# Substitutions in an antibody Fv directed at a PUA domain

The target is the PUA domain of the probable tRNA pseudouridine synthase B from Haloarcula marismortui.

Target sequence: LPRVTIAPSAAREVAEGAPVYAPGVIETGPAEVGDATPEIDSQVVSVTPDGAAVCLGTLVSDPDADSGLVVELDRMLV

Starting Fv, numbered sequentially along each chain: VH: QVQLVQSGAEVKKPGASVKVSCKASGYPFAMARTHWVRQAPGQGLEWMGWIYPRRGKTNYAQKVQGRVTMTADTSTSTAYMDLRSLRSDDTAVYYCARGQKHFPPDVWGQGTTVTVSS VL: DIVMTQTPLSLSVTPGQPASISCKSSQSLVRPYVNPMLYWYLQKPGQPPQLLIYEVEYRFSGVPDRFSGSGSGTDFTLKISRVEAEDVGIYYCMQGLNGRGTFGQGTKVEIK

Predicted structure:
Amino acid sequence: LPRVTIAPSAAREVAEGAPVYAPGVIETGPAEVGDATPEIDSQVVSVTPDGAAVCLGTLVSDPDADSGLVVELDRMLV
Amino acid sequence: QVQLVQSGAEVKKPGASVKVSCKASGYPFAMARTHWVRQAPGQGLEWMGWIYPRRGKTNYAQKVQGRVTMTADTSTSTAYMDLRSLRSDDTAVYYCARGQKHFPPDVWGQGTTVTVSS
Amino acid sequence: DIVMTQTPLSLSVTPGQPASISCKSSQSLVRPYVNPMLYWYLQKPGQPPQLLIYEVEYRFSGVPDRFSGSGSGTDFTLKISRVEAEDVGIYYCMQGLNGRGTFGQGTKVEIK
């Protein structure tokens, strides 16, 4: 799955049921170089900067957005 | 592996320009910010700015605003920093570094020494 | 721009003893939902800076657990629980709020 790298402090909030908000987004990218990048309304895996999976979610807005929800929680992985 | 390799040392006279290159490998270059940071001899680190190729955005430190242009060639994964109207106090080691909108410069190039002297 | 002020500017430490470095920002670094963009770097002699701590308290990959960060608002601290010879160098704090980075002046750490 495509990845959304999130701040560790955002990951703490996701573990308590929060979605990922724009300030918590670090980067998006393919699982490996050359893989597809995330598209809006597609499933993504949210990871910490060290690569640990945090949740499965749905990308609901541009990850470069200044505010608002970016990833809605589908299922926690922690 | 994530790597940034910079162009070689430059010697310039006051009033000239310098263009330092930074070749990235091992990550999606266009999706990252490339920061430029300099360090004068015996001095601390000074952030100069960044370029974000995906959005075509740059942001420059106030001290160098108007004299610096940062560009990127996504086809070669190379960032450039062009500093104009050089002065002796621009003598420094210039670093490029990978970062993100909400993540600090984490992988650094080896540095490029620029010397400005009469 | 936000000014970052480090204290002390120089620190001489007996090996195995703790060290503490303060960093104060001229403005609050508070952000909604997440920790402030407050970072710590070590620059060893002759090397580029290396990231130690990001988001106030999180160690970057490969950084020993003797390094810890804390703080909030405008006041931040880097602690080294037991200074080792390889920890010699200049430590910088950096903030990244609003896309505009600034570094502190640096703290030189030496072994006695």

All structures and changes in binding described here are computed predictions, not measurements.

1. The starting design is the first reference, and the first variant carries VL P32I. This CDR-L1 proline only grazes target P23. The substitution is predicted to disfavor binding strongly. The variant cannot be placed on the target with confidence. Since the proline makes so little contact, its likely role is to shape the loop that presents its neighbors.

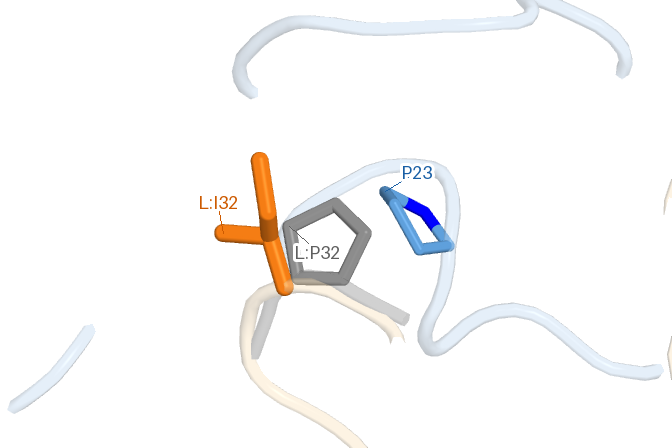
VL P32I beside target P23, with the old side chain in gray, the new one in orange and the target in blue. Only one of the repeated predictions is pictured each time, with dashes for its possible hydrogen bonds; a bond that most other predictions lack is treated as absent in the text.

2. VL Y33A removes the adjacent aromatic ring, which lies against target Y21 and P23. The predicted result is a loss of binding relative to the reference. No reliable model of the complex emerges, but a methyl group is probably too small to cover the two target rings.

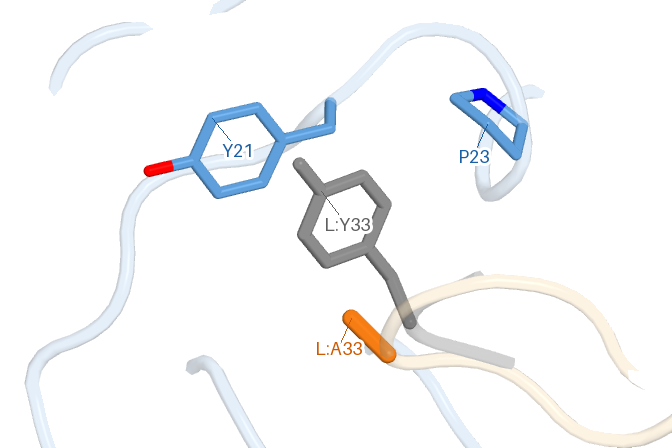
VL Y33A with target Y21 and P23.

3. VL Y54F takes the hydroxyl from a framework tyrosine that rests on target P8 and P49. With this substitution, binding is expected to go down. The variant's position on the target is uncertain. Phenylalanine keeps the ring, so the tyrosine's packing contacts do not explain the loss.

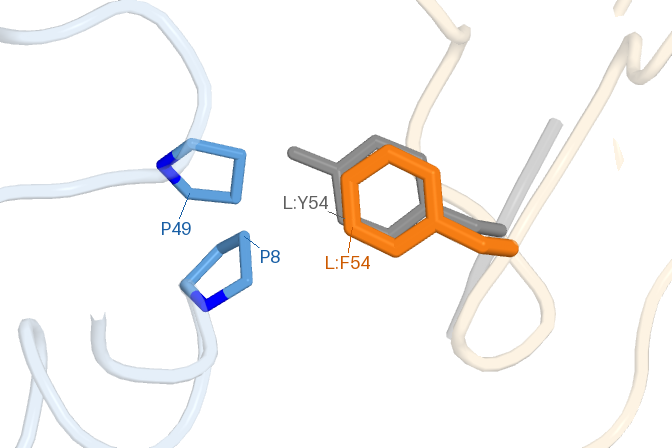
VL Y54F with target P8 and P49.

4. VH K101Q replaces a CDR-H3 lysine that hydrogen-bonds to the backbone of target D64 and forms a salt bridge with target D66. In the prediction, glutamine here strongly disfavors binding. No dependable bound arrangement is found. A shorter, neutral side chain probably suits this acidic target loop less well than a long, positive one.

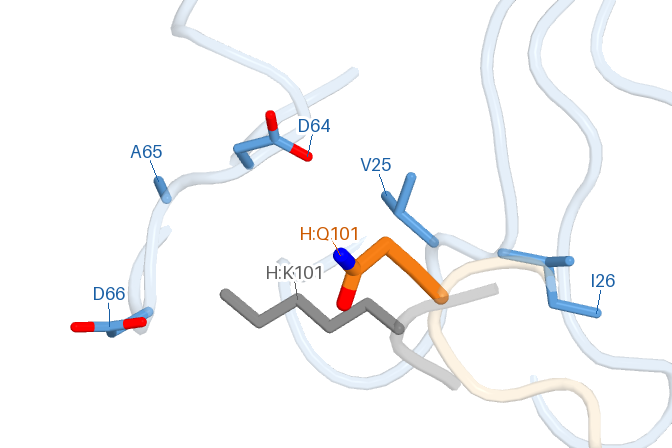
VH K101Q, overlaid on the reference pose, with target V25, I26, D64, A65 and D66.

5. VL V34S puts a small polar residue in place of a CDR-L1 valine nestled against target A10 and P23. The computed outcome is a large loss of binding. The new contacts cannot be assigned with confidence. Valine's branched hydrocarbon plausibly fills a nonpolar patch, where serine would cover less surface and bring a hydroxyl that is costly to bury.

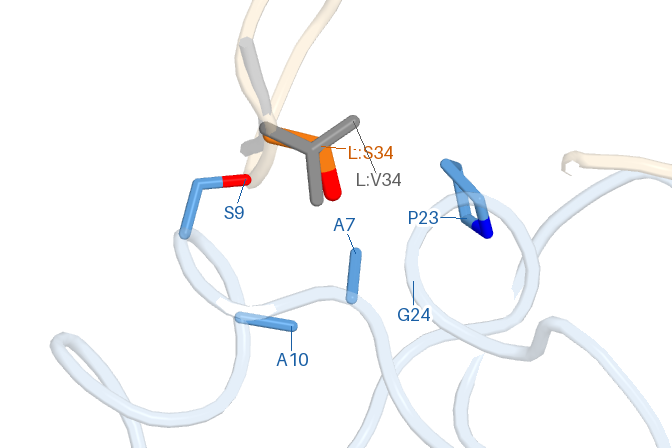
VL V34S with target A7, S9, A10, P23 and G24.

6. VL Y33D exchanges the tyrosine on target Y21 and P23 for aspartate. If it is applied, binding is predicted to fall, so the starting design remains the reference. The model settles on no trustworthy pose. Alanine and aspartate both do worse than tyrosine, which suggests that the missing ring is the common cause.

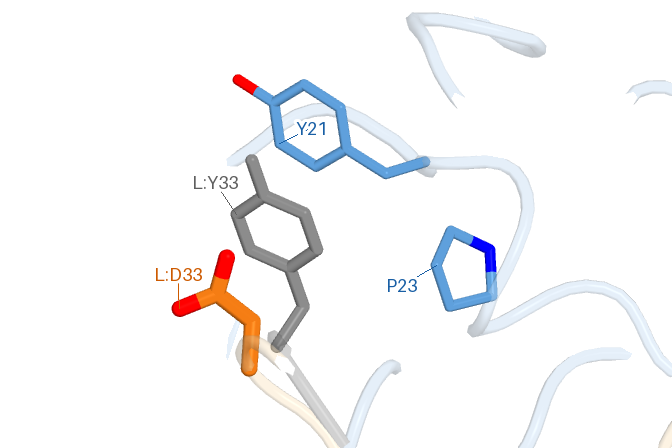
VL Y33D with target Y21 and P23.

7. VH R54Q neutralizes a CDR-H2 arginine that forms salt bridges with target D62 and D64. The substitution has a roughly neutral influence on predicted binding and is not kept. The glutamine makes no persistent contact with the target. These salt bridges appear dispensable, perhaps because VH R55 pairs with the same aspartates in the reference.

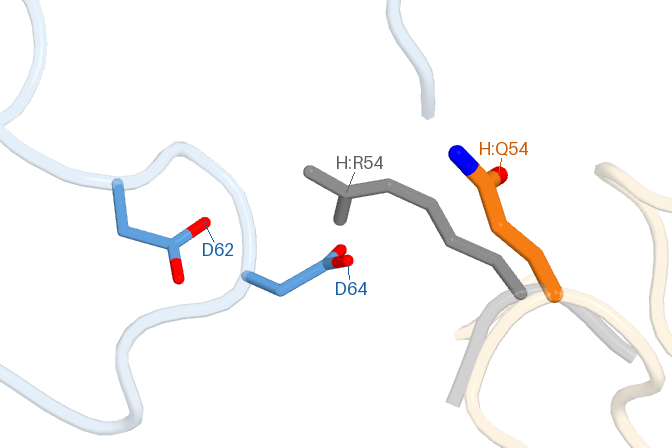
VH R54Q with target D62 and D64.

8. VH M31Y places an aromatic ring in CDR-H1, where the methionine only brushes target T28. The prediction is a gain in binding, and this variant becomes the reference. The tyrosine packs against target G29 and P30 and hydrogen-bonds to target T37. Nearby, VH P28 now meets target E32 and V33, and VH Y52 gains a hydrogen bond to target T28. The likely benefit is a wider interface, with a flat ring lying well against a glycine and proline stretch of loop.

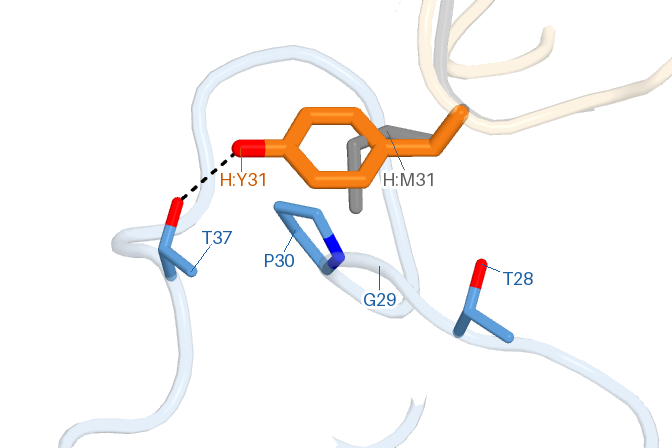
VH M31Y with target T28, G29, P30 and T37.

9. VL P32L, made with VH M31Y in place, changes the proline that lightly touches target P23. With leucine here, binding is expected to go down, and the reference stands. The leucine makes equally little contact. VL Y33 loses its packing on target P23, although VH P28 gains contact with target P30. As with isoleucine, a larger hydrophobic residue seems unable to replace the backbone restraint that proline gives CDR-L1.

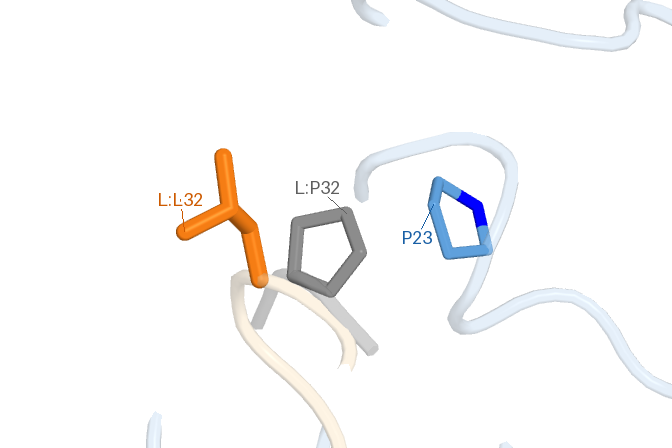
VL P32L with target P23.

10. VH Q100N shortens by one methylene a CDR-H3 glutamine that lies along target I26 and E27. The substitution disfavors binding in the model and is dropped. Asparagine still reaches target I26 but not E27, and VH F103 loses its contact with target I26. VH K101 trades its bonds to target D64 and D66 for a hydrogen bond to the backbone of target A22 and packing on target V25. The shorter residue probably covers too little surface and lets CDR-H3 shift.

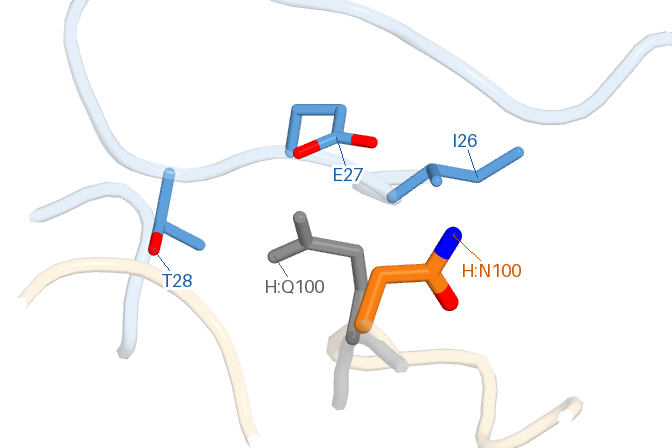
VH Q100N with target I26, E27 and T28.

11. VH H102N replaces a CDR-H3 histidine that, in the reference, sits against target P23 and hydrogen-bonds to the backbone of target V25. The computed outcome is a gain in binding, making VH M31Y+H102N the reference. Asparagine bonds to the backbones of both target residues. VH K101 gives up its bonds to target D64 and D66 and gains hydrogen bonds to the target backbone at I26 and P63, while VH P28 picks up target P30. The compact amide may fit the exposed backbone better than imidazole does, though the neighboring rearrangement could also contribute.

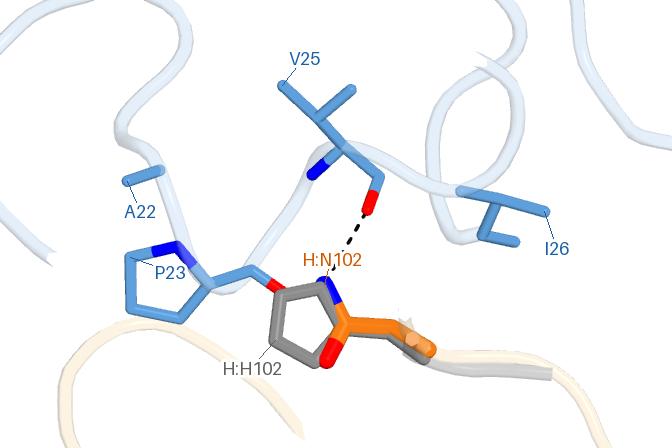
VH H102N with target A22, P23, V25 and I26.

12. VH K101F puts a ring in place of the lysine, which now packs against target D64, hydrogen-bonds to the target backbone at P63 and A65, and pairs main chain to main chain with target I26. If it is applied, predicted binding drops sharply, and the lysine is retained. No convincing complex is obtained. Both replacements tried here remove a flexible, positive side chain beside an acidic loop. That property probably matters more than the particular salt bridge to target D66, which the reference lacks.

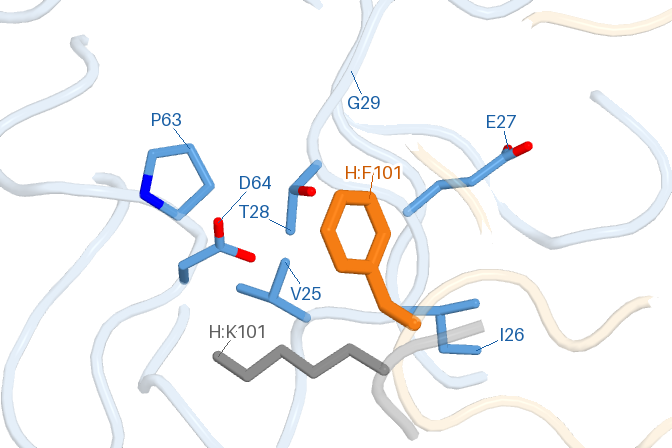
VH K101F, overlaid on the reference pose, with target V25 through G29, P63 and D64.

13. VH Q100F introduces phenylalanine where glutamine contacts target I26 and E27. The substitution is predicted to favor binding, and the reference becomes VH M31Y+Q100F+H102N. The ring meets the same target residues, and VH N102 adds packing on target P23. VH K101 regains its hydrogen bond to the backbone of target D64, while losing its packing there and its main-chain bond to target I26. Given the loss with asparagine, this position seems to reward a large side chain that covers the isoleucine and the nonpolar part of the glutamate.

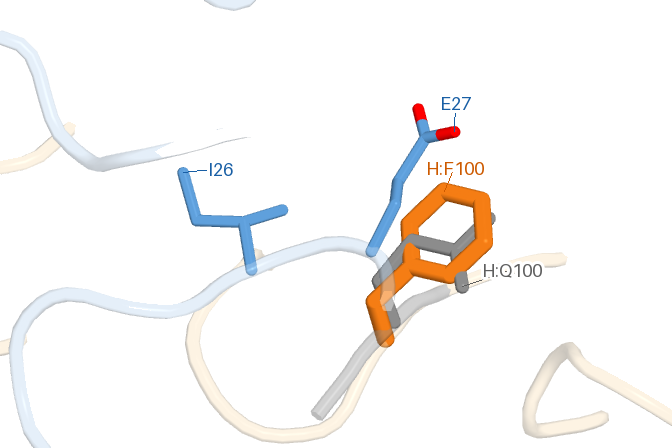
VH Q100F with target I26 and E27.

14. VH R54K swaps one positive residue for another, at a position where arginine now pairs with target D64. The prediction is essentially no change in binding, so arginine stays. Lysine forms the same salt bridge. Since glutamine is also tolerated without that bridge, the position probably contributes little.

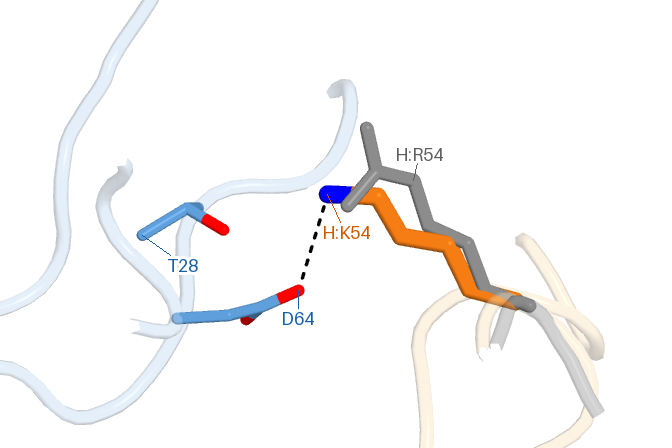
VH R54K with target T28 and D64.

15. VH G56D adds an acidic side chain at a CDR-H2 glycine that has no lasting contact with the target. With this substitution, binding is expected to stay about flat, and the reference is unchanged. The aspartate does not engage the target either, and presumably lies too far from its acidic residues to be repelled.

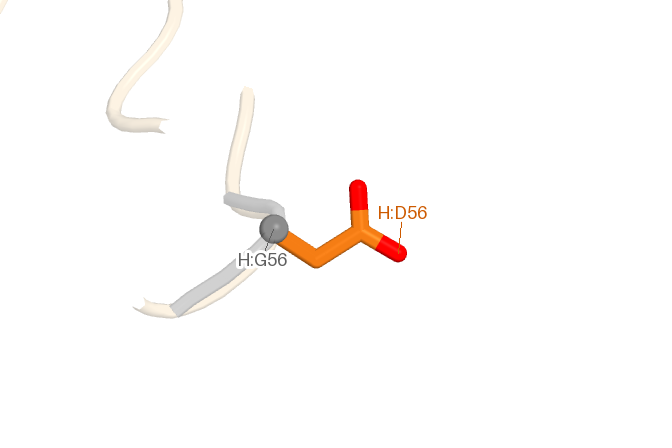
VH G56D, with no target residue near enough to be drawn.

The best design overall is VH M31Y+Q100F+H102N, with VL unchanged. It ranks far above the start in predicted binding, and its interface is modelled with moderate confidence.

Final sequence: VH: QVQLVQSGAEVKKPGASVKVSCKASGYPFAYARTHWVRQAPGQGLEWMGWIYPRRGKTNYAQKVQGRVTMTADTSTSTAYMDLRSLRSDDTAVYYCARGFKNFPPDVWGQGTTVTVSS VL: DIVMTQTPLSLSVTPGQPASISCKSSQSLVRPYVNPMLYWYLQKPGQPPQLLIYEVEYRFSGVPDRFSGSGSGTDFTLKISRVEAEDVGIYYCMQGLNGRGTFGQGTKVEIK

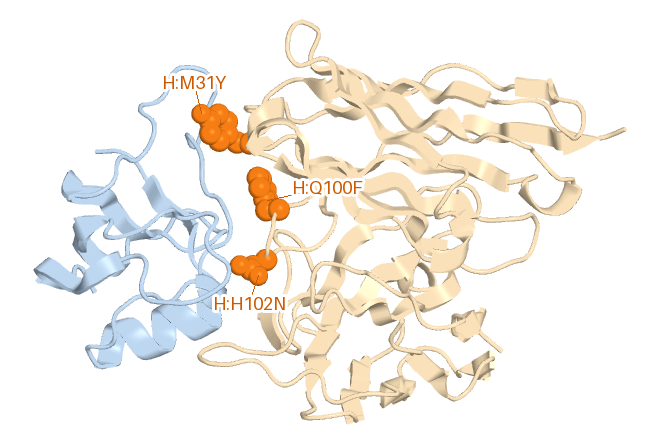
The whole final complex, with the target in pale blue, the binder in pale orange and the side chains that differ from the start as orange spheres.

Against this target, the predictions favor aromatic side chains along the loop from target I26 to P30: phenylalanine at VH 100 over I26 and E27, and tyrosine at VH 31 over G29 and P30. They favor asparagine at VH 102, a small amide that in the final model bonds to the target backbone at A22, P23 and V25. They also favor lysine at VH 101, facing the acidic stretch from target D64 to D66. In VL, the preferred residues are proline at 32, probably for loop shape, tyrosine at 33 and valine at 34 around target P23, and tyrosine at 54 against target P8 and P49.

VH P28, Y52, R55 and F103 and VL R31, N35, E55 and Y58 also contact the target in the model, but no variant tests their importance. VH 54 and 56 tolerate the substitutions tried, without benefit. The predictions argue against shortening VH 100, removing the charge at VH 101, replacing VL P32 with a larger aliphatic residue, putting small or polar residues in place of VL Y33 or V34, and removing the hydroxyl of VL Y54.